# Refining a minibinder against a Prosthecochloris protein

The target is a Fibrobacter succinogenes major paralogous domain-containing protein from Prosthecochloris, possibly just one domain of it.

Target sequence: MDTVTIGNQVWMAANLNVTCFRNGEPITEICDPNQWRHHASPGCCTFPGQNTAECGCLYNWYAINDPRGLAPEGWRIPTEEDWQELVDHLGGHDTAGGPLKQNNRDHWKSPNAGATNHSGFTALPAGMRTLYGDYMYQQTHSYYWTASQLNQKLACVFSLNYFGPGIQKTGFPLGTGASIRCLKA

Starting binder, 68 residues: MKKEIIIEIKKETYKNFEGKEIEAYVISFKLFEDGKLKYPLELKVFLRDNEEVKEKLKDIFEIAKSKL

Predicted starting complex, target first:
């Protein structure tokens, strides 16, 4: 597993692409949008046309909260606080997206503003899957789940985009599909 | 010490993978303390009816209140 050290943190160098929980049980892959919308249990999917070796899978938040363990042995799903520490280390919300984003033109829509990848994090614009099962924002946005809920219906997400050098904190419904980047435990 | 909350609501139209246009409300709030940004949250929701809009706005207001 390739890793990158940023400040005091060791991150996986790629988005999570596991299809089984740590105990070996498969994560349900949900292709049908109607099943995605109504599914309040762990699920994953692949953004159509994306290379999962590069971009990883999309997971709903129920997979993160599952006691079978989503993160590989020795790794964990970062909290909101873990992401905030990373952001603060890289210069704060207005600029931290630059050192986080991949800085070539193979994936990000132009201008990929401010991108340097100086941290080595190599964020890719894998997009997301809405609660209704629609796939959105490929090539334009990264969305990373945290292990932190904002309330009973929403969990915290950090996002990057092609048009600015910042990183934003947002909230998604728990059934939304987003990327996961693991942090060493 | 001054605490300020700015809440913005804007409507955006997106195309999904199949080319269908989807309307969404983007709701954000920013908390400032003494002019310094503390908690930037942007809730991006893909809403199809008024009841979902009301519920998500309620969620944002509750989150914002909890941060004051």
């Amino acid at each position: 597993m390739d890793t990158v050290t940023i400040g005091n943190q060791v991150w996986m160098a790629a988005n999570l692409n596991v299809t089984c929980f740590r105990n070996g049980e498969p994560i349900t892959e949900i292709c049908d949008p109607n099943q995605w919308r109504h599914h309040a249990s762990p699920g994953c999917c692949t953004f159509p046309g994306q290379n999962t070796a590069e971009c990883g899978c999309l997971y709903n938040w129920y997979a993160i909260n599952d006691p079978r363990g989503l993160a590989p042995e020795g790794w964990r799903i970062p909290t909101e606080e873990d992401w905030q520490e990373l952001v603060d280390h890289l210069g704060g919300h207005d600029t931290a997206g630059g050192p986080l984003k991949q800085n070539n033109r193979d994936h990000w829509k132009s201008p990929n503003a401010g991108a340097t990848n100086h941290s080595g994090f190599t964020a890719l614009p894998a997009g997301m899957r809405t609660l209704y099962g629609d796939y959105m924002y490929q090539q334009t946005h990264s969305y990373y789940w945290t292990a932190s809920q904002l309330n009973q219906k929403l969990a915290c997400v950090f996002s990057l985009n092609y048009f600015g050098p910042g990183i934003q904190k947002t909230g998604f419904p728990l059934g939304t599909g987003a990327s996961i980047r693991c942090l060493k435990a | 010490m001054k605490k300020e909350i700015i809440i913005e609501i804007k409507k955006e139209t997106y195309k999904n993978f199949e080319g269908k246009e989807i309307e969404a409300y983007v709701i954000s709030f920013k908390l400032f303390e003494d002019g310094k940004l503390k908690y930037p949250l942007e809730l991006k929701v893909f809403l199809r009816d008024n009841e979902e809009v009301k519920e998500k706005l309620k969620d944002i207001f509750e989150i914002a209140k909890s941060k004051l």

The site is built mostly from strands and loops. The binder's third strand pairs with the target's backbone at Lys169, a binder loop does likewise at Tyr135, and the binder's helix lies beside the target loop carrying Asn151 and Lys153.

All complexes here are modelled, and all binding outcomes are predicted rather than measured. Each candidate makes one replacement in the incumbent, the best design so far, and displaces it only by doing better.

## 1. Glu42 to Pro

The binder's Glu42, in the third strand, hydrogen-bonds through its backbone to the target's Lys169 and Thr170. Is proline predicted to strengthen, weaken or preserve binding?

Result: Weaken it, by this estimate.

The model cannot place this binder with confidence. Proline has no amide hydrogen and fits strands poorly, so it probably disrupts the pairing.

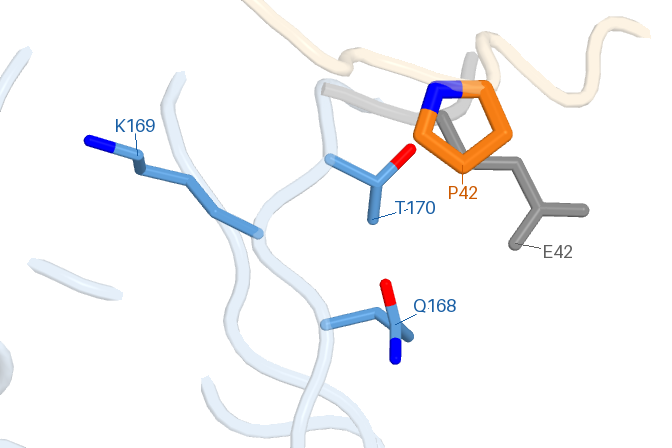
Glu42 to Pro (old side chain gray, new orange), with the target's Gln168, Lys169 and Thr170 in blue. Only one of the repeated predictions is pictured each time, with dashes for its possible hydrogen bonds; some don't hold up in repeat predictions, and the text doesn't count them.

## 2. Glu52 to Asp

Glu52, in a binder loop, hydrogen-bonds to the target's Tyr132. With aspartate as the only difference, would predicted binding stay the same?

Result: No, it is expected to increase, and Asp52 is carried forward.

The shorter side chain makes no lasting target contact. Elsewhere, the binder's Asp59 gains a salt bridge to the target's Lys153, and its Ile22 meets the target's Met136. The benefit may be indirect.

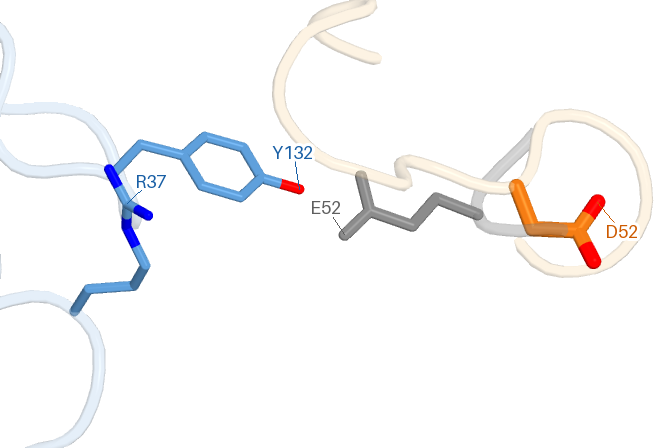
Glu52 to Asp, near the target's Arg37 and Tyr132.

## 3. Asn16 to Ser

Asn16, in the binder's first strand, hydrogen-bonds to the target's Asp134. Would serine count as an affinity-maturing change?

Result: Yes, predicted affinity matures, and Ser16 joins the incumbent.

Serine only grazes target residues 134 to 136, but the binder's Phe17 now reaches the target's Gln138, and its Asp49 engages the target's Leu131. A smaller residue may let these loops settle better.

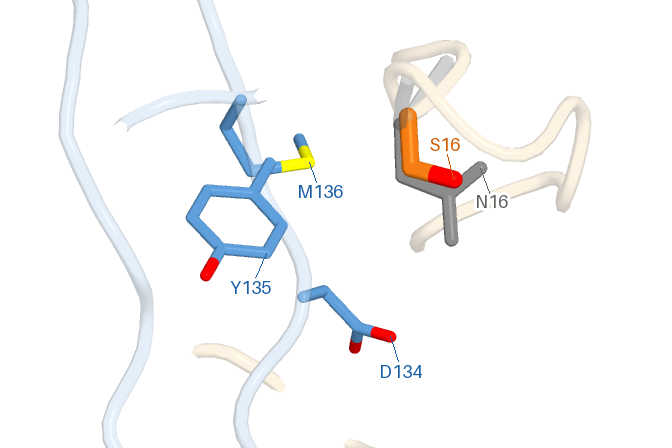
Asn16 to Ser, beside the target's Asp134, Tyr135 and Met136.

## 4. Leu43 to Thr

The binder's Leu43, in the third strand, rests against the target's Leu154 and Gly171. What does threonine do to predicted affinity?

Result: Lowers it sharply.

Threonine hydrogen-bonds to the Gly171 backbone but leaves Leu154. The new polar bond apparently cannot repay the lost hydrophobic packing.

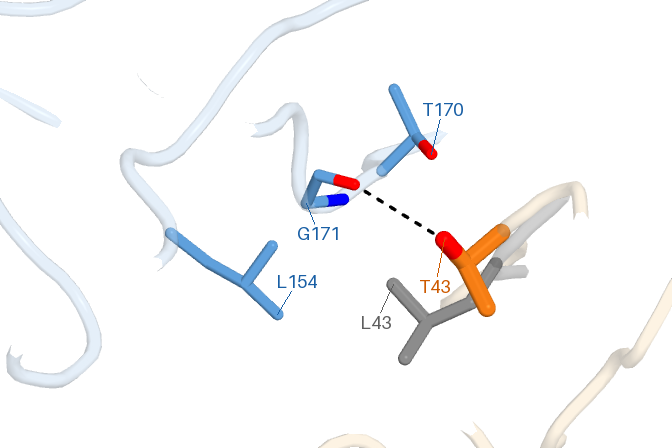
Leu43 to Thr, with the target's Leu154, Thr170 and Gly171.

## 5. Glu55 to Lys

Glu55, on the binder's helix, now just brushes the target's Lys153. Is the lysine candidate at least as good as the incumbent?

Result: No, it is predicted to fall far short.

Lys55 puts a positive charge near Lys153, and repulsion is the likely cost. The binder's Asp49 also loses its hold on the target's Leu131 and Tyr132.

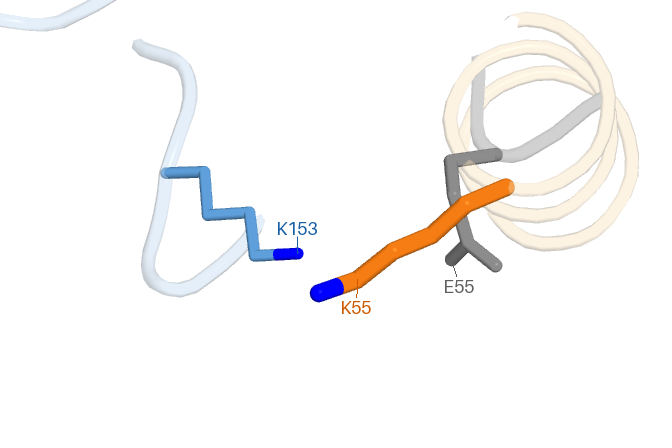
Glu55 to Lys, near the target's Lys153.

## 6. Arg48 to Lys

Arg48, in a binder loop, lies against the target's Tyr132 and forms a salt bridge with its Asp134. Does lysine strengthen, weaken or preserve binding?

Result: Weakens it, in the model.

Lys48 holds neither partner, and the nearby binder residue Phe46 loses packing too. Charge alone seems insufficient: arginine's flat guanidinium group can serve both a ring and a carboxylate.

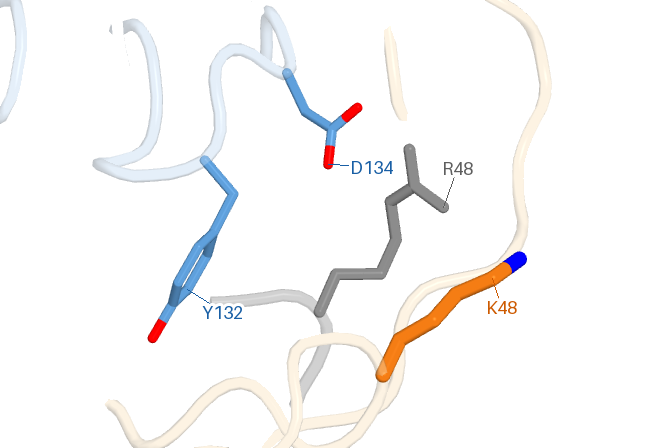
Arg48 to Lys, with the target's Tyr132 and Asp134.

## 7. Phe17 to Tyr

The binder's loop residue Phe17 nestles against the target's Phe47, Pro48, Tyr135 and Gln138, and shares a backbone hydrogen bond with Tyr135. Would binding be unchanged with tyrosine?

Result: No, computed binding increases, so Tyr17 stays.

Tyrosine keeps all these contacts, while the binder's Tyr14 shifts from the target's Met136 to His141. The hydroxyl has no evident partner, so the reason for the gain is uncertain.

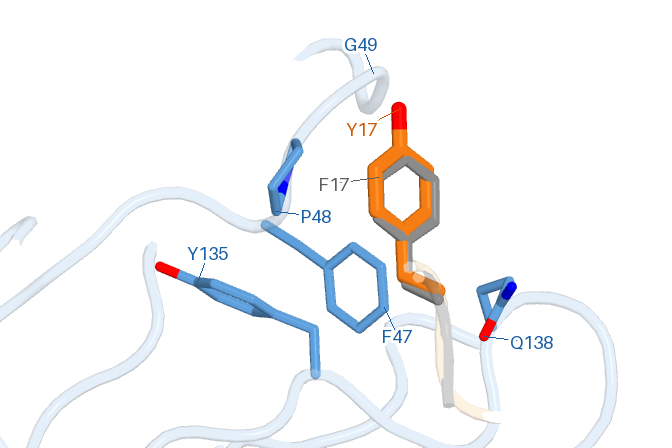
Phe17 to Tyr, among the target's Phe47, Pro48, Gly49, Tyr135 and Gln138.

## 8. Lys65 to Leu

Lys65, on the binder's helix, has no persistent contact with the target. Does leucine mature affinity?

Result: No, modelled affinity erodes.

Leucine makes no contact either, though the binder's Asp59 slips off the target's Leu154. No direct interaction at position 65 accounts for the loss.

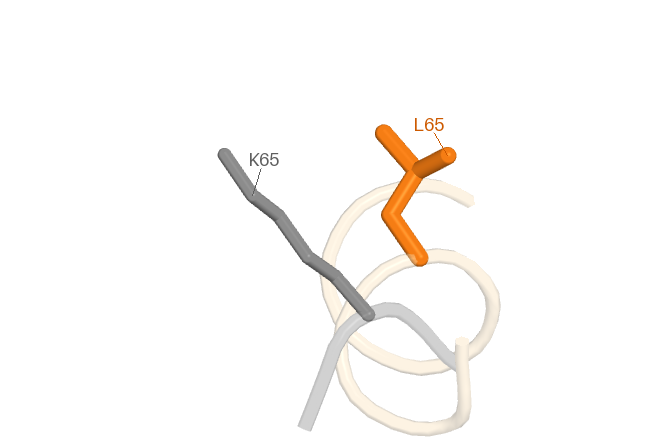
Lys65 to Leu, with no target residue close enough to draw.

## 9. Glu42 to Gln

The binder's Glu42 still pairs through its backbone with the target's Lys169 and Thr170. How does glutamine affect predicted affinity?

Result: It lowers it.

The backbone bonds survive, but the binder's Tyr39 loses the target's Glu80, and its Leu43 loses Leu154. Negative charge near Lys169 may help seat this strand, although Glu42 shows no salt bridge.

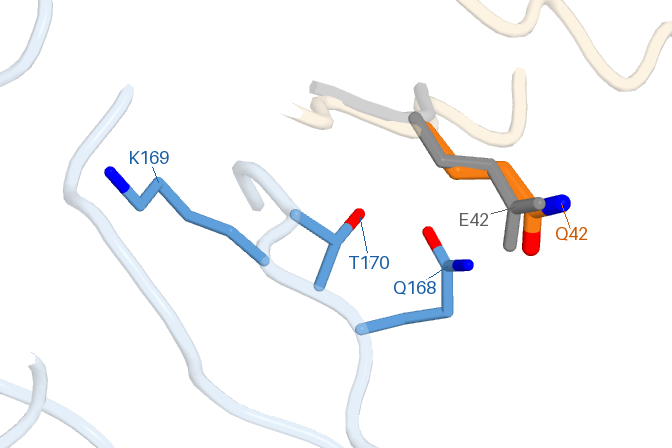
Glu42 to Gln, beside the target's Gln168, Lys169 and Thr170.

## 10. Tyr14 to Glu

Tyr14, in the binder's first strand, leans on the target's Tyr137 and His141. Can a glutamate candidate match the incumbent?

Result: No, the prediction has it falling short.

Glu14 touches Tyr137 but not His141. A flexible, charged side chain probably covers these rings less well than another ring does.

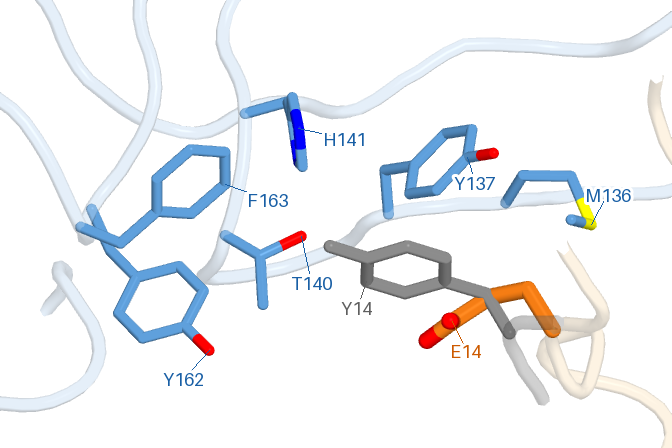
Tyr14 to Glu, near target residues including Met136, Tyr137 and His141.

## 11. Asp59 to Asn

Asp59, on the binder's helix, hydrogen-bonds to the target's Asn151, forms a salt bridge with Lys153 and touches Leu154. Will asparagine strengthen, weaken or preserve binding?

Result: Weaken it greatly, by this estimate.

Asn59 keeps the hydrogen bond and still touches Lys153, but the salt bridge is gone. Since the two side chains are so similar in shape, charge is the likely difference.

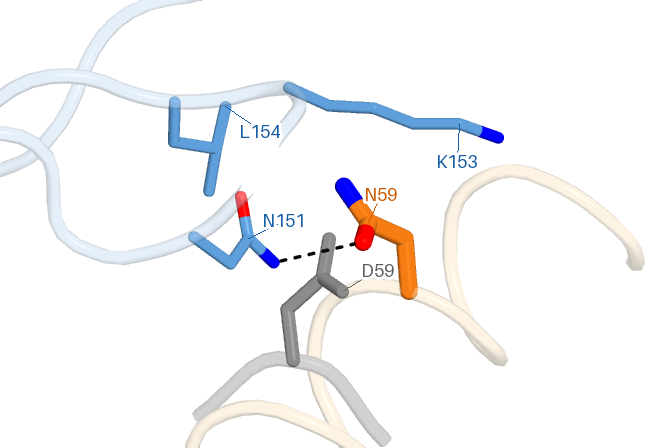
Asp59 to Asn, with the target's Asn151, Lys153 and Leu154.

## 12. Lys11 to Val

Lys11, in the binder's first strand, makes no stable target contact. If valine were the only change, would binding hold?

Result: No, it is predicted to decrease steeply.

Val11 also stays clear of the target, yet the binder's Tyr14 leaves the target's His141 and its Asp49 leaves Leu131. The contacts do not explain so large an effect.

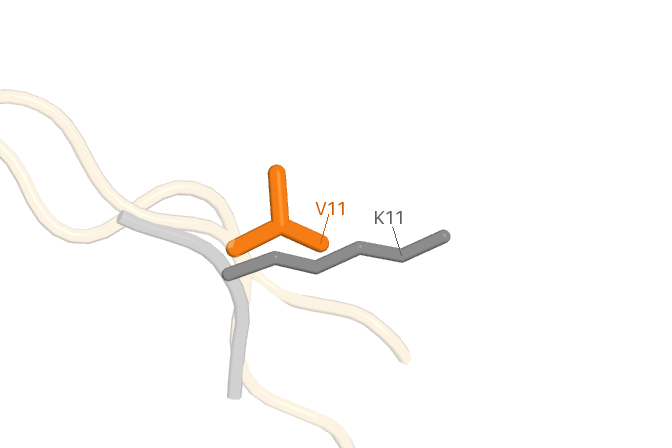
Lys11 to Val, with no target residue near enough to show.

## 13. Ser28 to Ala

Ser28, in the binder's second strand, has no sustained contact with the target. Is alanine an affinity-maturing replacement?

Result: Yes, computed affinity improves, and this candidate becomes the incumbent.

Ala28 does not engage the target either, but the binder's Glu18 now lies against the target's Tyr135 and hydrogen-bonds to its backbone. A subtle adjustment within the binder is one possible cause.

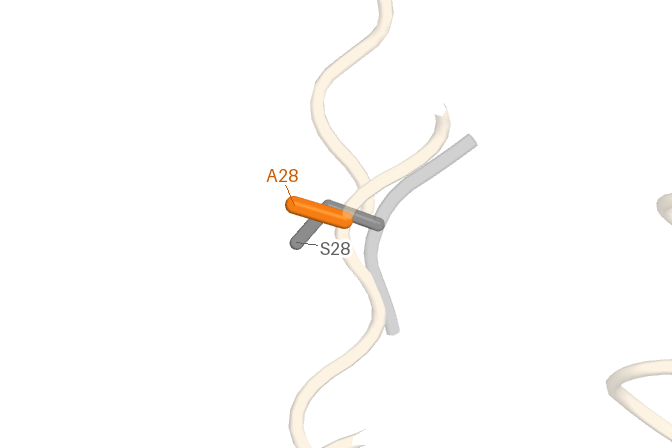
Ser28 to Ala, with no target residue within drawing range.

## 14. Glu42 to Gln, with Ala28 in place

The binder's Glu42 now touches the target's Gln168, alongside its backbone bonds to Lys169 and Thr170. What does glutamine do to affinity here?

Result: Lowers it substantially, in the model.

Gln42 adds a backbone bond to the target's Gly171 but loses Gln168, and the binder's first strand sheds contacts. Again, strand pairing alone appears insufficient without the acidic side chain.

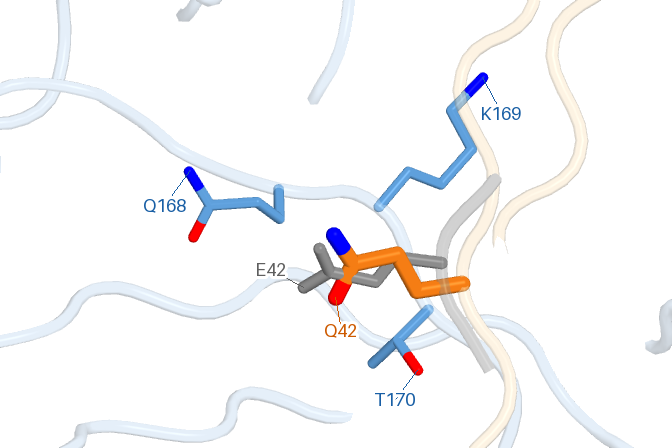
Glu42 to Gln in the Ala28 design, by the target's Gln168, Lys169 and Thr170.

## 15. Asp59 to Asn, with Ala28 in place

The binder's Asp59 retains its contacts with the target's Asn151, Lys153 and Leu154. Does the asparagine candidate clear the bar set by this incumbent?

Result: No, it is predicted to miss by a wide margin.

Asn59 now only skims Asn151 and Lys153. A loss in both backgrounds supports the inference that this helix needs its negative charge.

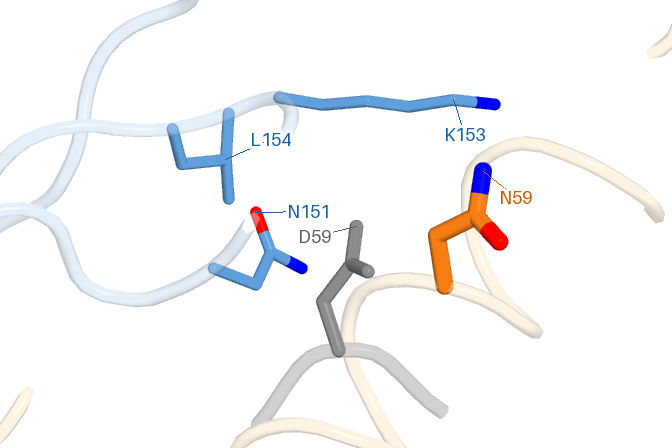
Asp59 to Asn in the Ala28 design, facing the target's Asn151, Lys153 and Leu154.

## 16. Tyr14 to Glu, with Ala28 in place

The binder's Tyr14 now spans the target's Tyr137, Thr140 and His141. Does glutamate strengthen, weaken or preserve binding?

Result: Weakens it markedly, according to the prediction.

Glu14 keeps only Tyr137, and the binder's Glu12 loses its hydrogen bond to that residue. The ring covers more of the target in this incumbent, which may explain the steeper penalty.

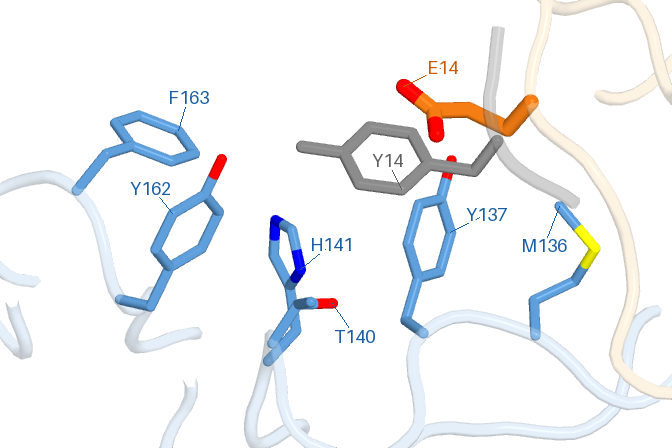
Tyr14 to Glu in the Ala28 design, near target residues including Tyr137, Thr140 and His141.

## What this target wants

The best design is candidate 13, which combines Asn16 to Ser, Phe17 to Tyr, Ser28 to Ala and Glu52 to Asp. It is predicted to bind far better than the start, with a confidently modelled interface.

Final sequence: MKKEIIIEIKKETYKSYEGKEIEAYVIAFKLFEDGKLKYPLELKVFLRDNEDVKEKLKDIFEIAKSKL

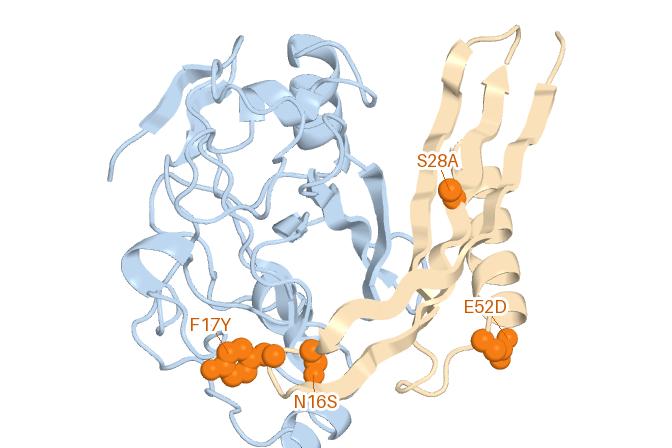
The final complex, with the target pale blue, the binder pale orange and the side chains changed from the start as orange spheres.

The predictions favor a binder strand paired with the target's Lys169, carrying glutamate at 42 and a hydrophobic leucine at 43 to meet the target's Leu154. They favor aromatic rings at binder position 14, against the target's Tyr137 and His141, and at 17, against its Phe47 and Pro48, where tyrosine beats phenylalanine.

They also favor complementary charges: the binder's Arg48 at the target's Asp134, and its Asp59 at the target's Lys153. Smaller side chains at binder positions 16, 28 and 52 seem to help indirectly.

By these predictions, avoid proline in the pairing strand, neutral amides at 42 or 59, threonine at 43, glutamate at 14, and lysine at 48 or 55. Distance from the target is no guarantee of safety, since hydrophobic replacements of the binder's Lys11 and Lys65 both reduce predicted binding.